# Mutating an antibody Fv against a Lokiarchaeota PAS domain

The residue to notice first on this site is a helical glutamate, flanked by an arginine and a lysine, with several heavy-chain residues gathered around it. Just beyond it runs a polar loop that faces mostly the light chain. The target is a PAS domain-containing protein from a Candidatus Lokiarchaeota archaeon, possibly just one domain of it. All structures and binding changes here were computed, not measured.

Target sequence: MGKNNINIEFFRGIIESIPAEIVIIDNNHKILLANKFAREKYSNSSPQLREGNSIFACHKNEKSHQIIQNAYDEIKKGKDRVYIYNSDETGKPAYLIAVRDSERNILGYYEWFE

Starting Fv: VH: QVQLQQSGAELVKPGASVKISCKASGYTSTVAVYNWVKQRPGKGLEWIGQIGTSTGKTNYNGKFKGKATLTADKSSSTAYMQFSSLTSEDSAVYFCARIDFIYGDDRGYWGQGTTLTVSS VL: DIQMTQTTSSLSASLGDRVSISCRASQDIINDLNWYQQKPDGTVKLLIHYADKLQSGVPSRFSGSGFGTDYSLTITNLEQEDIATYFCQQFYSETRTFGAGTKLEIK

Predicted complex (target, then binder):
């Protein structure tokens, strides 16, 4: 019987392997983690999608900044999932998804594309 | 260990087209970006463009738009760069470089280079 | 396009020395910078990614540092195999650009 050990490295590995772009952002709008699919897709972003960079600096236009800020304000009001826009590439909706602890404190958010 | 093997040297006439290949072997990630770089003697290095292996998304140096076309074949782990309307200015060594996206430590690899000579 | 300047085109040093190679960007590139080594036979490899992240398999005597517009590659305990030309390259902007290179020789 092997050990079942779920630690931070295991969770990072799960996020890295999900076959969808995932960018996780803190309450200061700084990138905490971009998985390998996001890093490939946005490999030409300016600046690069990496830990510590502002999501607003990473090639988003000013309209997108306001849409994301408004969605984050709705998350602060208690919503867990807020529509932001349709993807130019797929035409499908994108959402901001709240990340909360067990006491519902906001830890950050991520963008989700259908 | 990932290795990139480029196709052999090319000697062509002005106005011709050429397609240079770059085959990845060994353990490879399915998520990577290929970059192409031009090196002329005494002229340093110029970035031509890049292509992502999952999305097929390309980005080009504006200087090479319409001149270079980047493609990739995921099933054969091979990237291609096609040049058209060649002139003597295109004589150079061309490198492919691949970045594999691996959690915690993205890894970069270079091919051996392909010499292109355009001679009238 | 962002200009990358390596002011020193050629550098001579002795075995065992510590050397630093400078690279300056024409604007802040927020550590979106690579260092490459090109050996005399023409082979190229990536040494440093994101200004200071050492590539797997590269000796720890290589290191990168810097911020903003000013970056450095440092080689300690210089060895004969370090004879090469070293290039910086920014990937902050869509059009990547390289420095002109610094040729390292052992005297």
């Amino acid at each position: 019987m092997g050990k079942n050990n779920i630690n931070i490295e295991f969770f990072r590995g799960i996020i890295e392997s999900i076959p969808a772009e995932i960018v996780i952002i803190d309450n200061n709008h700084k990138i905490l983690l971009a998985n390998k699919f996001a890093r490939e897709k946005y490999s030409n972003s300016s600046p690069q999608l990496r830990e510590g960079n502002s999501i607003f600096a990473c090639h988003k236009n000013e309209k997108s900044h306001q849409i994301i800020q408004n969605a984050y304000d709705e998350i602060k009001k208690g919503k867990d999932r807020v529509y932001i826009y349709n993807s130019d590439e797929t035409g499908k909706p994108a959402y901001l998804i709240a990340v909360r602890d067990s006491e519902r404190n906001i830890l950050g958010y991520y963008e989700w594309f259908e | 260990q990932v290795q990139l093997q480029q196709s052999g040297a090319e000697l062509v006439k002005p106005g011709a087209s050429v397609k240079i290949s770059c085959k990845a072997s060994g353990y490879t990630s399915t998520v990577a970006v290929y970059n192409w770089v031009k090196q002329r003697p005494g002229k340093g290095l110029e970035w031509i463009g890049q292509i992502g292996t999952s999305t097929g998304k390309t980005n080009y140096n504006g200087k090479f738009k319409g001149k270079a076309t980047l493609t990739a074949d995921k099933s054969s782990s091979t990237a291609y760069m096609q040049f058209s309307s060649l002139t003597s200015e295109d004589s150079a060594v061309y490198f492919c470089a691949r970045i594999d996206f691996i959690y915690g430590d993205d890894r970069g690899y270079w091919g051996q280079g392909t010499t292109l000579t355009v001679s009238s | 396009d962002i200009q990358m300047t390596q002011t020193t085109s050629s550098l001579s040093a002795s075995l065992g020395d510590r050397v630093s190679i400078s690279c300056r960007a024409s604007q802040d590139i927020i550590n979106d910078l690579n260092w490459y080594q090109q050996k005399p036979d023409g082979t190229v490899k990536l040494l440093i990614h994101y200004a200071d992240k050492l590539q797997s398999g590269v000796p720890s005597r290589f290191s990168g540092s810097g911020f903003g517009t000013d970056y450095s590659l440092t080689i300690t305990n210089l060895e004969q195999e370090d004879i090469a030309t070293y290039f910086c390259q920014q990937f902050y902007s869509e059009t990547r650009t390289f420095g002109a290179g610094t040729k390292l020789e052992i005297k």

H: and L: mark the antibody's heavy and light chains, each numbered sequentially, and unprefixed residues belong to the target. The glutamate is E40, on a helix with K36, F37, R39 and K41, and the loop residues run from S43 to N53. Each mutant was built on and compared with the reference, meaning the best design up to that point.

## Mutant 1: H:Y103D

The H:Y103D mutant was predicted to bind more strongly than the starting Fv. In CDR-H3, the tyrosine had hydrogen-bonded to R12 and lain against both R12 and E16. The aspartate formed a salt bridge with R12 and kept the backbone hydrogen bond involving E16. It also brought a negative charge near E16, but the new ion pair presumably outweighed that repulsion. This mutant became the reference.

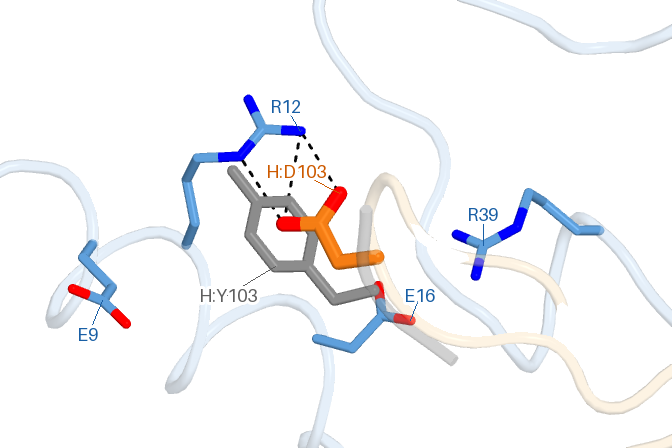
H:Y103D near E9, R12, E16 and R39, with the old side chain in gray, the new one in orange and target residues in blue. These views use one predicted model apiece and draw its polar contacts as dashes; only those that persist from model to model count as bonds in the text.

## Mutant 2: H:K57E

Once H:K57E was introduced, the Fv became a much weaker binder in the prediction. The CDR-H2 lysine had donated a hydrogen bond to the backbone of K41. Glutamate cannot donate that bond, and would add negative charge in the neighborhood of E40. No reliable complex emerged, so these explanations rest on the old structure. The lysine stayed.

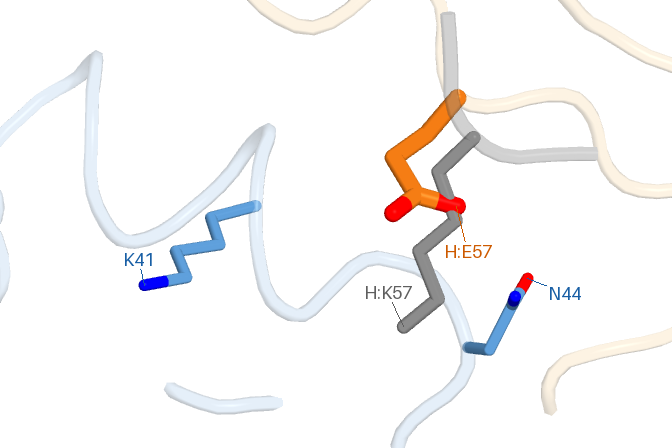
H:K57E with target residues K41 and N44.

## Mutant 3: H:F101L

With H:F101L in place, predicted binding was about the same. The CDR-H3 phenylalanine had rested against K36, R39 and E40, and leucine still reached R39 and E40. Long charged side chains have nonpolar stems, and apparently either hydrophobic residue could cover them adequately. The reference kept its phenylalanine.

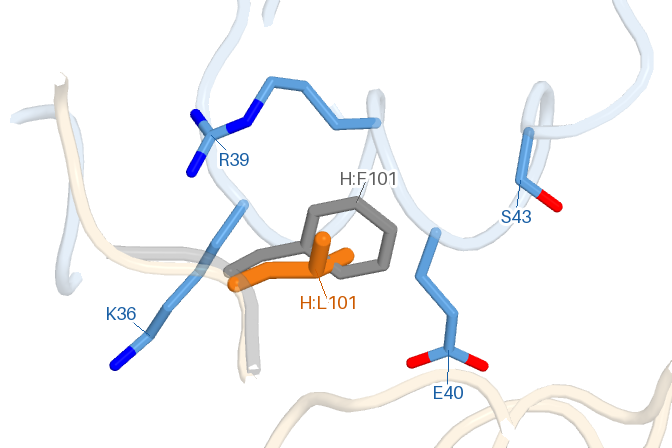
H:F101L with K36, R39, E40 and S43.

## Mutant 4: H:S54L

Next came H:S54L in CDR-H2, which sharply diminished predicted binding. The serine had hydrogen-bonded to E40 through both backbone and side-chain interactions. Leucine has no hydroxyl, which may have mattered in this background, but the mutant gave no trustworthy structure to check. It was dropped.

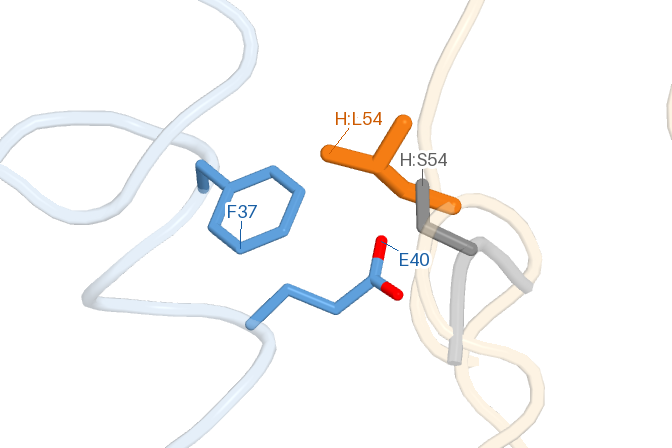
H:S54L beside F37 and E40.

## Mutant 5: L:Y92S

For L:Y92S, computed binding deteriorated relative to the reference. This CDR-L3 position kept its backbone hydrogen bond with S46 but lost the contact between the tyrosine and P47. Aromatic rings sit well against proline, and serine was probably too small to substitute. L:I30 picked up contact with P47, evidently without making up the loss, so the tyrosine was retained.

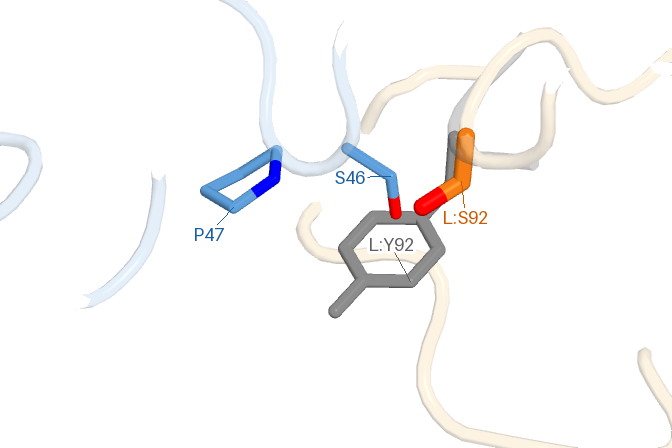
L:Y92S next to S46 and P47.

## Mutant 6: H:G52L, H:S54L and H:T55S

Together, H:G52L, H:S54L and H:T55S were predicted to bind less strongly than the reference. All sit in CDR-H2. H:L52 pressed against E40 and K41, where glycine had only grazed E40. H:L54 lay against F37 and E40, keeping the backbone hydrogen bond but not the side-chain one. H:S55 lost the threonine's hydrogen bonds to E40, and H:K57 let go of the K41 backbone.

The loop had traded polar contacts for nonpolar ones, seemingly at a net cost, though no single mutation could be blamed. The set was discarded.

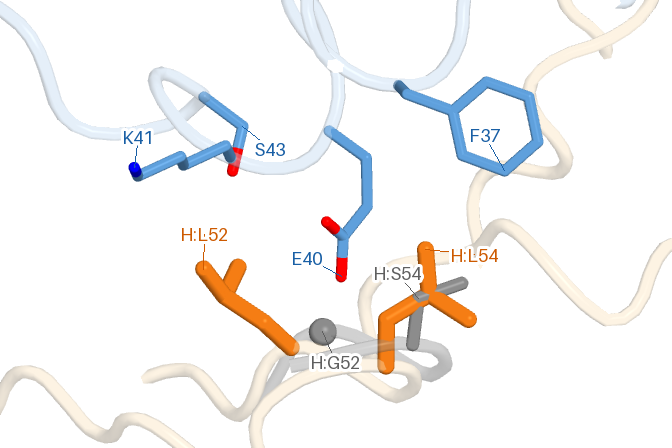
H:S54L and H:G52L with F37, E40, K41 and S43.

## Mutant 7: H:G52Y

Once H:G52Y went in alone, the Fv became a far weaker predicted binder, with no dependable placement on the target. The glycine had sat just within reach of E40. A tyrosine there may have crowded the helix or distorted CDR-H2. Both larger residues tried at this position appeared in losing mutants, although leucine was never tested alone. Glycine stayed.

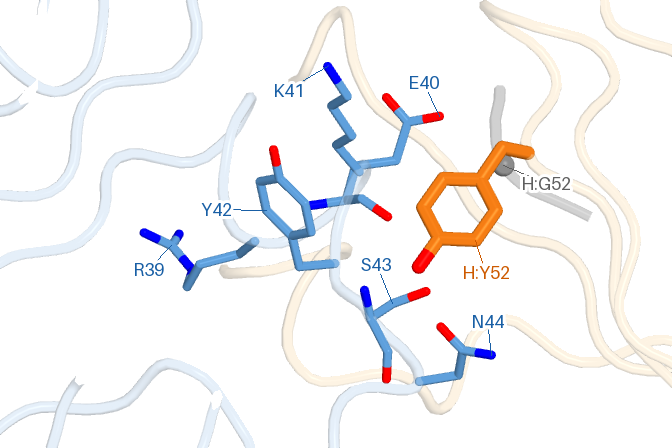
H:G52Y laid onto the earlier design's pose, with target residues R39 through N44.

## Mutant 8: H:S54N, L:I30T and L:R96H

With H:S54N, L:I30T and L:R96H in place, modelled binding was essentially unchanged. H:N54 lay against F37 and E40 and kept only the backbone hydrogen bond. In CDR-L1, L:I30 had been brushing P47, R50 and N53, while threonine made no lasting contact. In CDR-L3, L:H96 hydrogen-bonded to N44, whereas arginine had rested on N44 and bonded to the S43 backbone.

H:Q50 also gained contact with N44, and H:T55 with E40 and K41. Gains and losses may have cancelled, and the reference did not change.

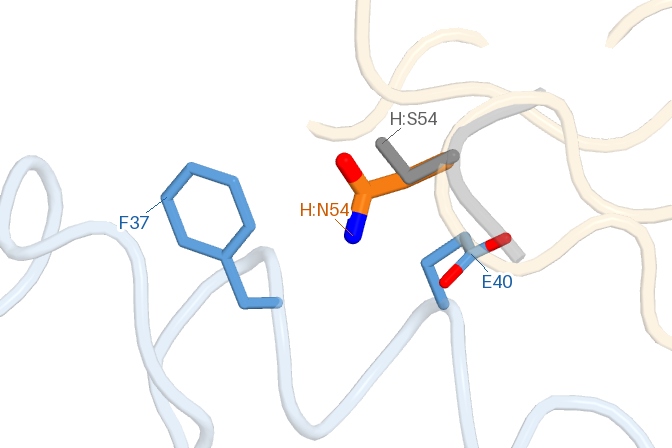
H:S54N beside F37 and E40.

## Mutant 9: H:T53A

H:T53A, another CDR-H2 mutation, enhanced predicted binding. The threonine position had shared a backbone hydrogen bond with E40, and alanine hardly reached that residue. However, new backbone hydrogen bonds appeared between H:A32 and E40 and between H:F101 and R39. Removing a branched side chain probably let the neighboring loops settle better against the helix. This mutant, carrying H:D103 and H:A53, became the reference.

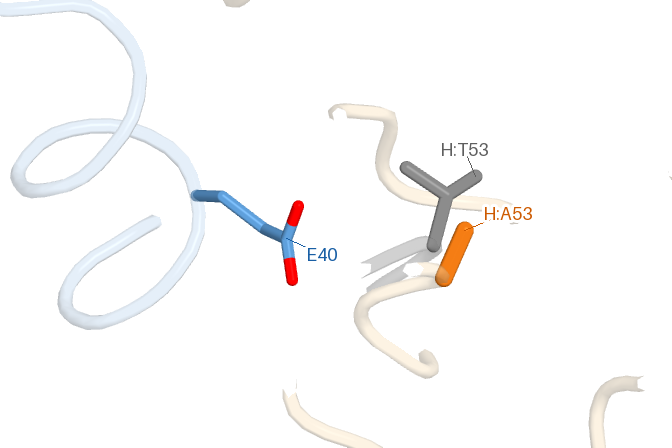
H:T53A beside E40.

## Mutant 10: H:S54L

For H:S54L on the new reference, computed binding deteriorated sharply. This time there was a structure to inspect. Leucine touched F37 and kept the backbone hydrogen bond with E40, but the side-chain bond was gone, as was the recently gained bond between H:F101 and R39. In this setting, contact with F37 apparently could not repay those losses. The mutant was set aside.

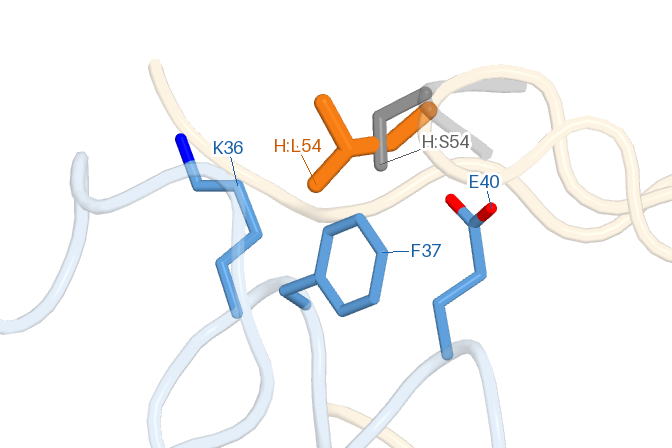
H:S54L with K36, F37 and E40, the old binder laid onto the new pose.

## Mutant 11: H:V33R, H:F101L and L:Y50I

The combination of H:V33R, H:F101L and L:Y50I was predicted to bind far less strongly, and produced no credible complex. In the reference, H:V33 of CDR-H1 had rested on E40, H:F101 had lain against R39 with a backbone hydrogen bond, and L:Y50 of CDR-L2 had covered R50.

Since H:F101L had been neutral earlier, the other mutations were the likelier suspects. Arginine may have been too bulky for the valine's space despite its attraction to E40, and isoleucine lacks the flat face that suits an arginine partner. None was carried forward.

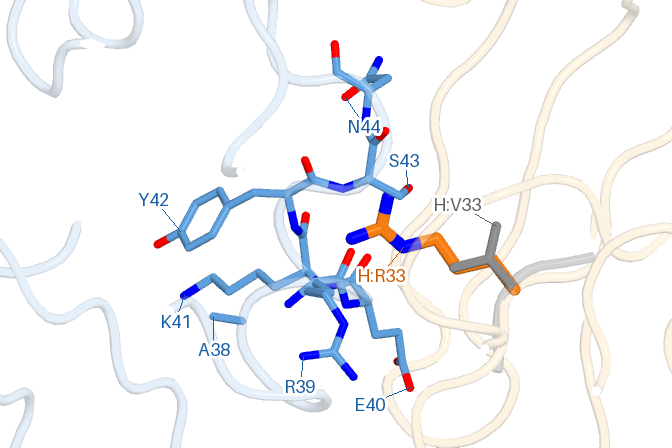
H:V33R laid onto the earlier design's pose, with target residues A38 through N44.

## Mutant 12: H:S54L, L:I30N and L:R96Y

Once H:S54L, L:I30N and L:R96Y were introduced together, the Fv became a tighter predicted binder. H:L54 again touched F37 and kept only its backbone bond with E40. L:N30 preserved the backbone hydrogen bond with R50 and added a hydrogen bond to N53, which an isoleucine side chain cannot make. L:Y96, like the arginine, bonded to the S43 backbone and rested on N44. Elsewhere, H:D100 gained contact with S43, and L:E94 a backbone hydrogen bond with N44.

Because H:S54L alone had been very costly on this same reference, the light-chain pair presumably offset it or changed how it fitted. Their separate contributions remained unknown. All three mutations entered the reference.

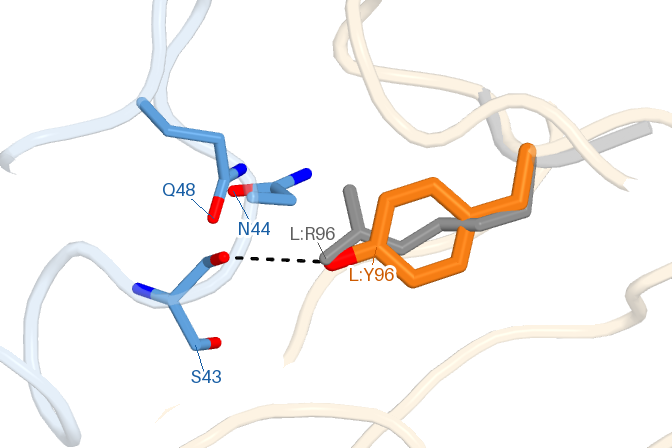
L:R96Y with S43, N44 and Q48.

## Mutant 13: L:Y96F

With L:Y96F in place, predicted binding was far worse and no convincing pose was found. Phenylalanine removes only the hydroxyl, the likely donor to the S43 backbone. Arginine, histidine and tyrosine had all hydrogen-bonded to S43 or N44 from here, which suggested that this position needs a polar group. Tyrosine stayed.

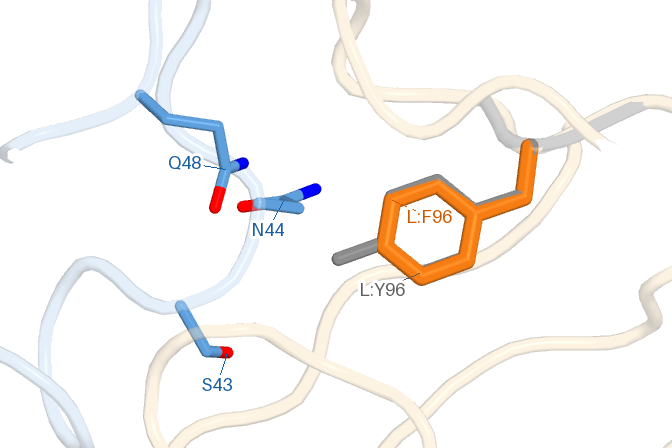
L:Y96F laid onto the earlier design's pose, with S43, N44 and Q48.

## Mutant 14: H:D103G, L:N30S and L:Y96R

Combining H:D103G, L:N30S and L:Y96R greatly diminished predicted binding. In the reference, H:D103 was by now salt-bridged to K36, still near E16, and L:N30 bonded to R50 and N53. Neither glycine nor serine held a persistent contact. L:R96 reproduced the tyrosine's contacts with S43 and N44, but H:V33 and H:D100 lost touch with S43, and H:F101 lost its backbone bond with R39. Shortening the side chains at H:103 and L:30 plausibly hurt, although the reversion to arginine could not be cleared. The reference stood.

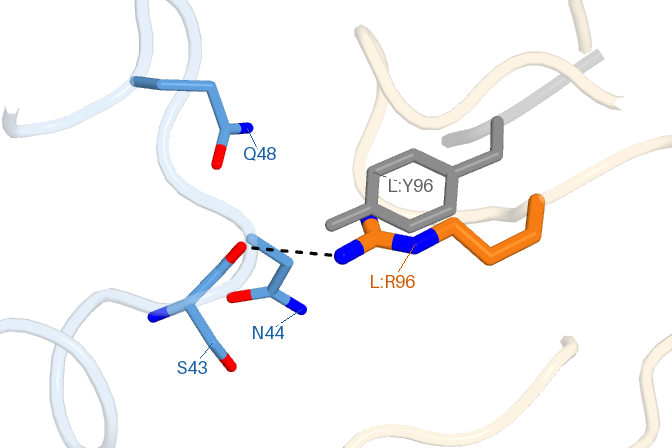
L:Y96R with S43, N44 and Q48.

## The final design and the target's preferences

Mutant 12 was the best overall, carrying H:T53A, H:S54L, H:Y103D, L:I30N and L:R96Y. It was predicted to bind far better than the starting Fv, with moderate confidence in the modelled interface.

Final Fv: VH: QVQLQQSGAELVKPGASVKISCKASGYTSTVAVYNWVKQRPGKGLEWIGQIGALTGKTNYNGKFKGKATLTADKSSSTAYMQFSSLTSEDSAVYFCARIDFIDGDDRGYWGQGTTLTVSS VL: DIQMTQTTSSLSASLGDRVSISCRASQDINNDLNWYQQKPDGTVKLLIHYADKLQSGVPSRFSGSGFGTDYSLTITNLEQEDIATYFCQQFYSETYTFGAGTKLEIK

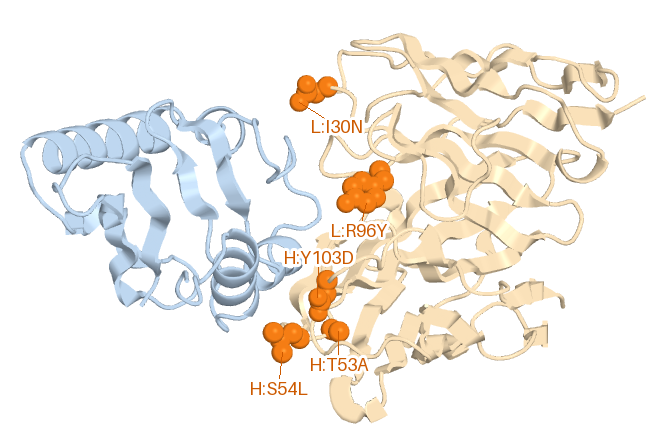
The whole final complex, with the target in pale blue, the binder in pale orange and side chains that differ from the start as orange spheres.

On the helix, the predictions favored a close fit around E40, with small residues at H:52 and H:53, and hydrogen bonds from H:T55 to E40 and from H:K57 to the K41 backbone. H:V31 and H:V33 supplied compact nonpolar contacts. H:101 accepted either phenylalanine or leucine against R39, and H:103 did best as an aspartate within reach of R12 or K36. Leucine at H:54 belonged to an improved design only alongside L:N30 and L:Y96, so serine looked safer otherwise.

Along the loop, the predictions favored a hydrogen-bond donor at L:96 facing S43 and N44, and an aromatic ring at L:92 against P47. The best design also had L:N30 reaching N53, with L:D32 and L:Y50 engaging R50. The changes to avoid were bulk at H:52 and possibly H:33, glutamate at H:57, serine at L:92, and loss of the polar group at L:96.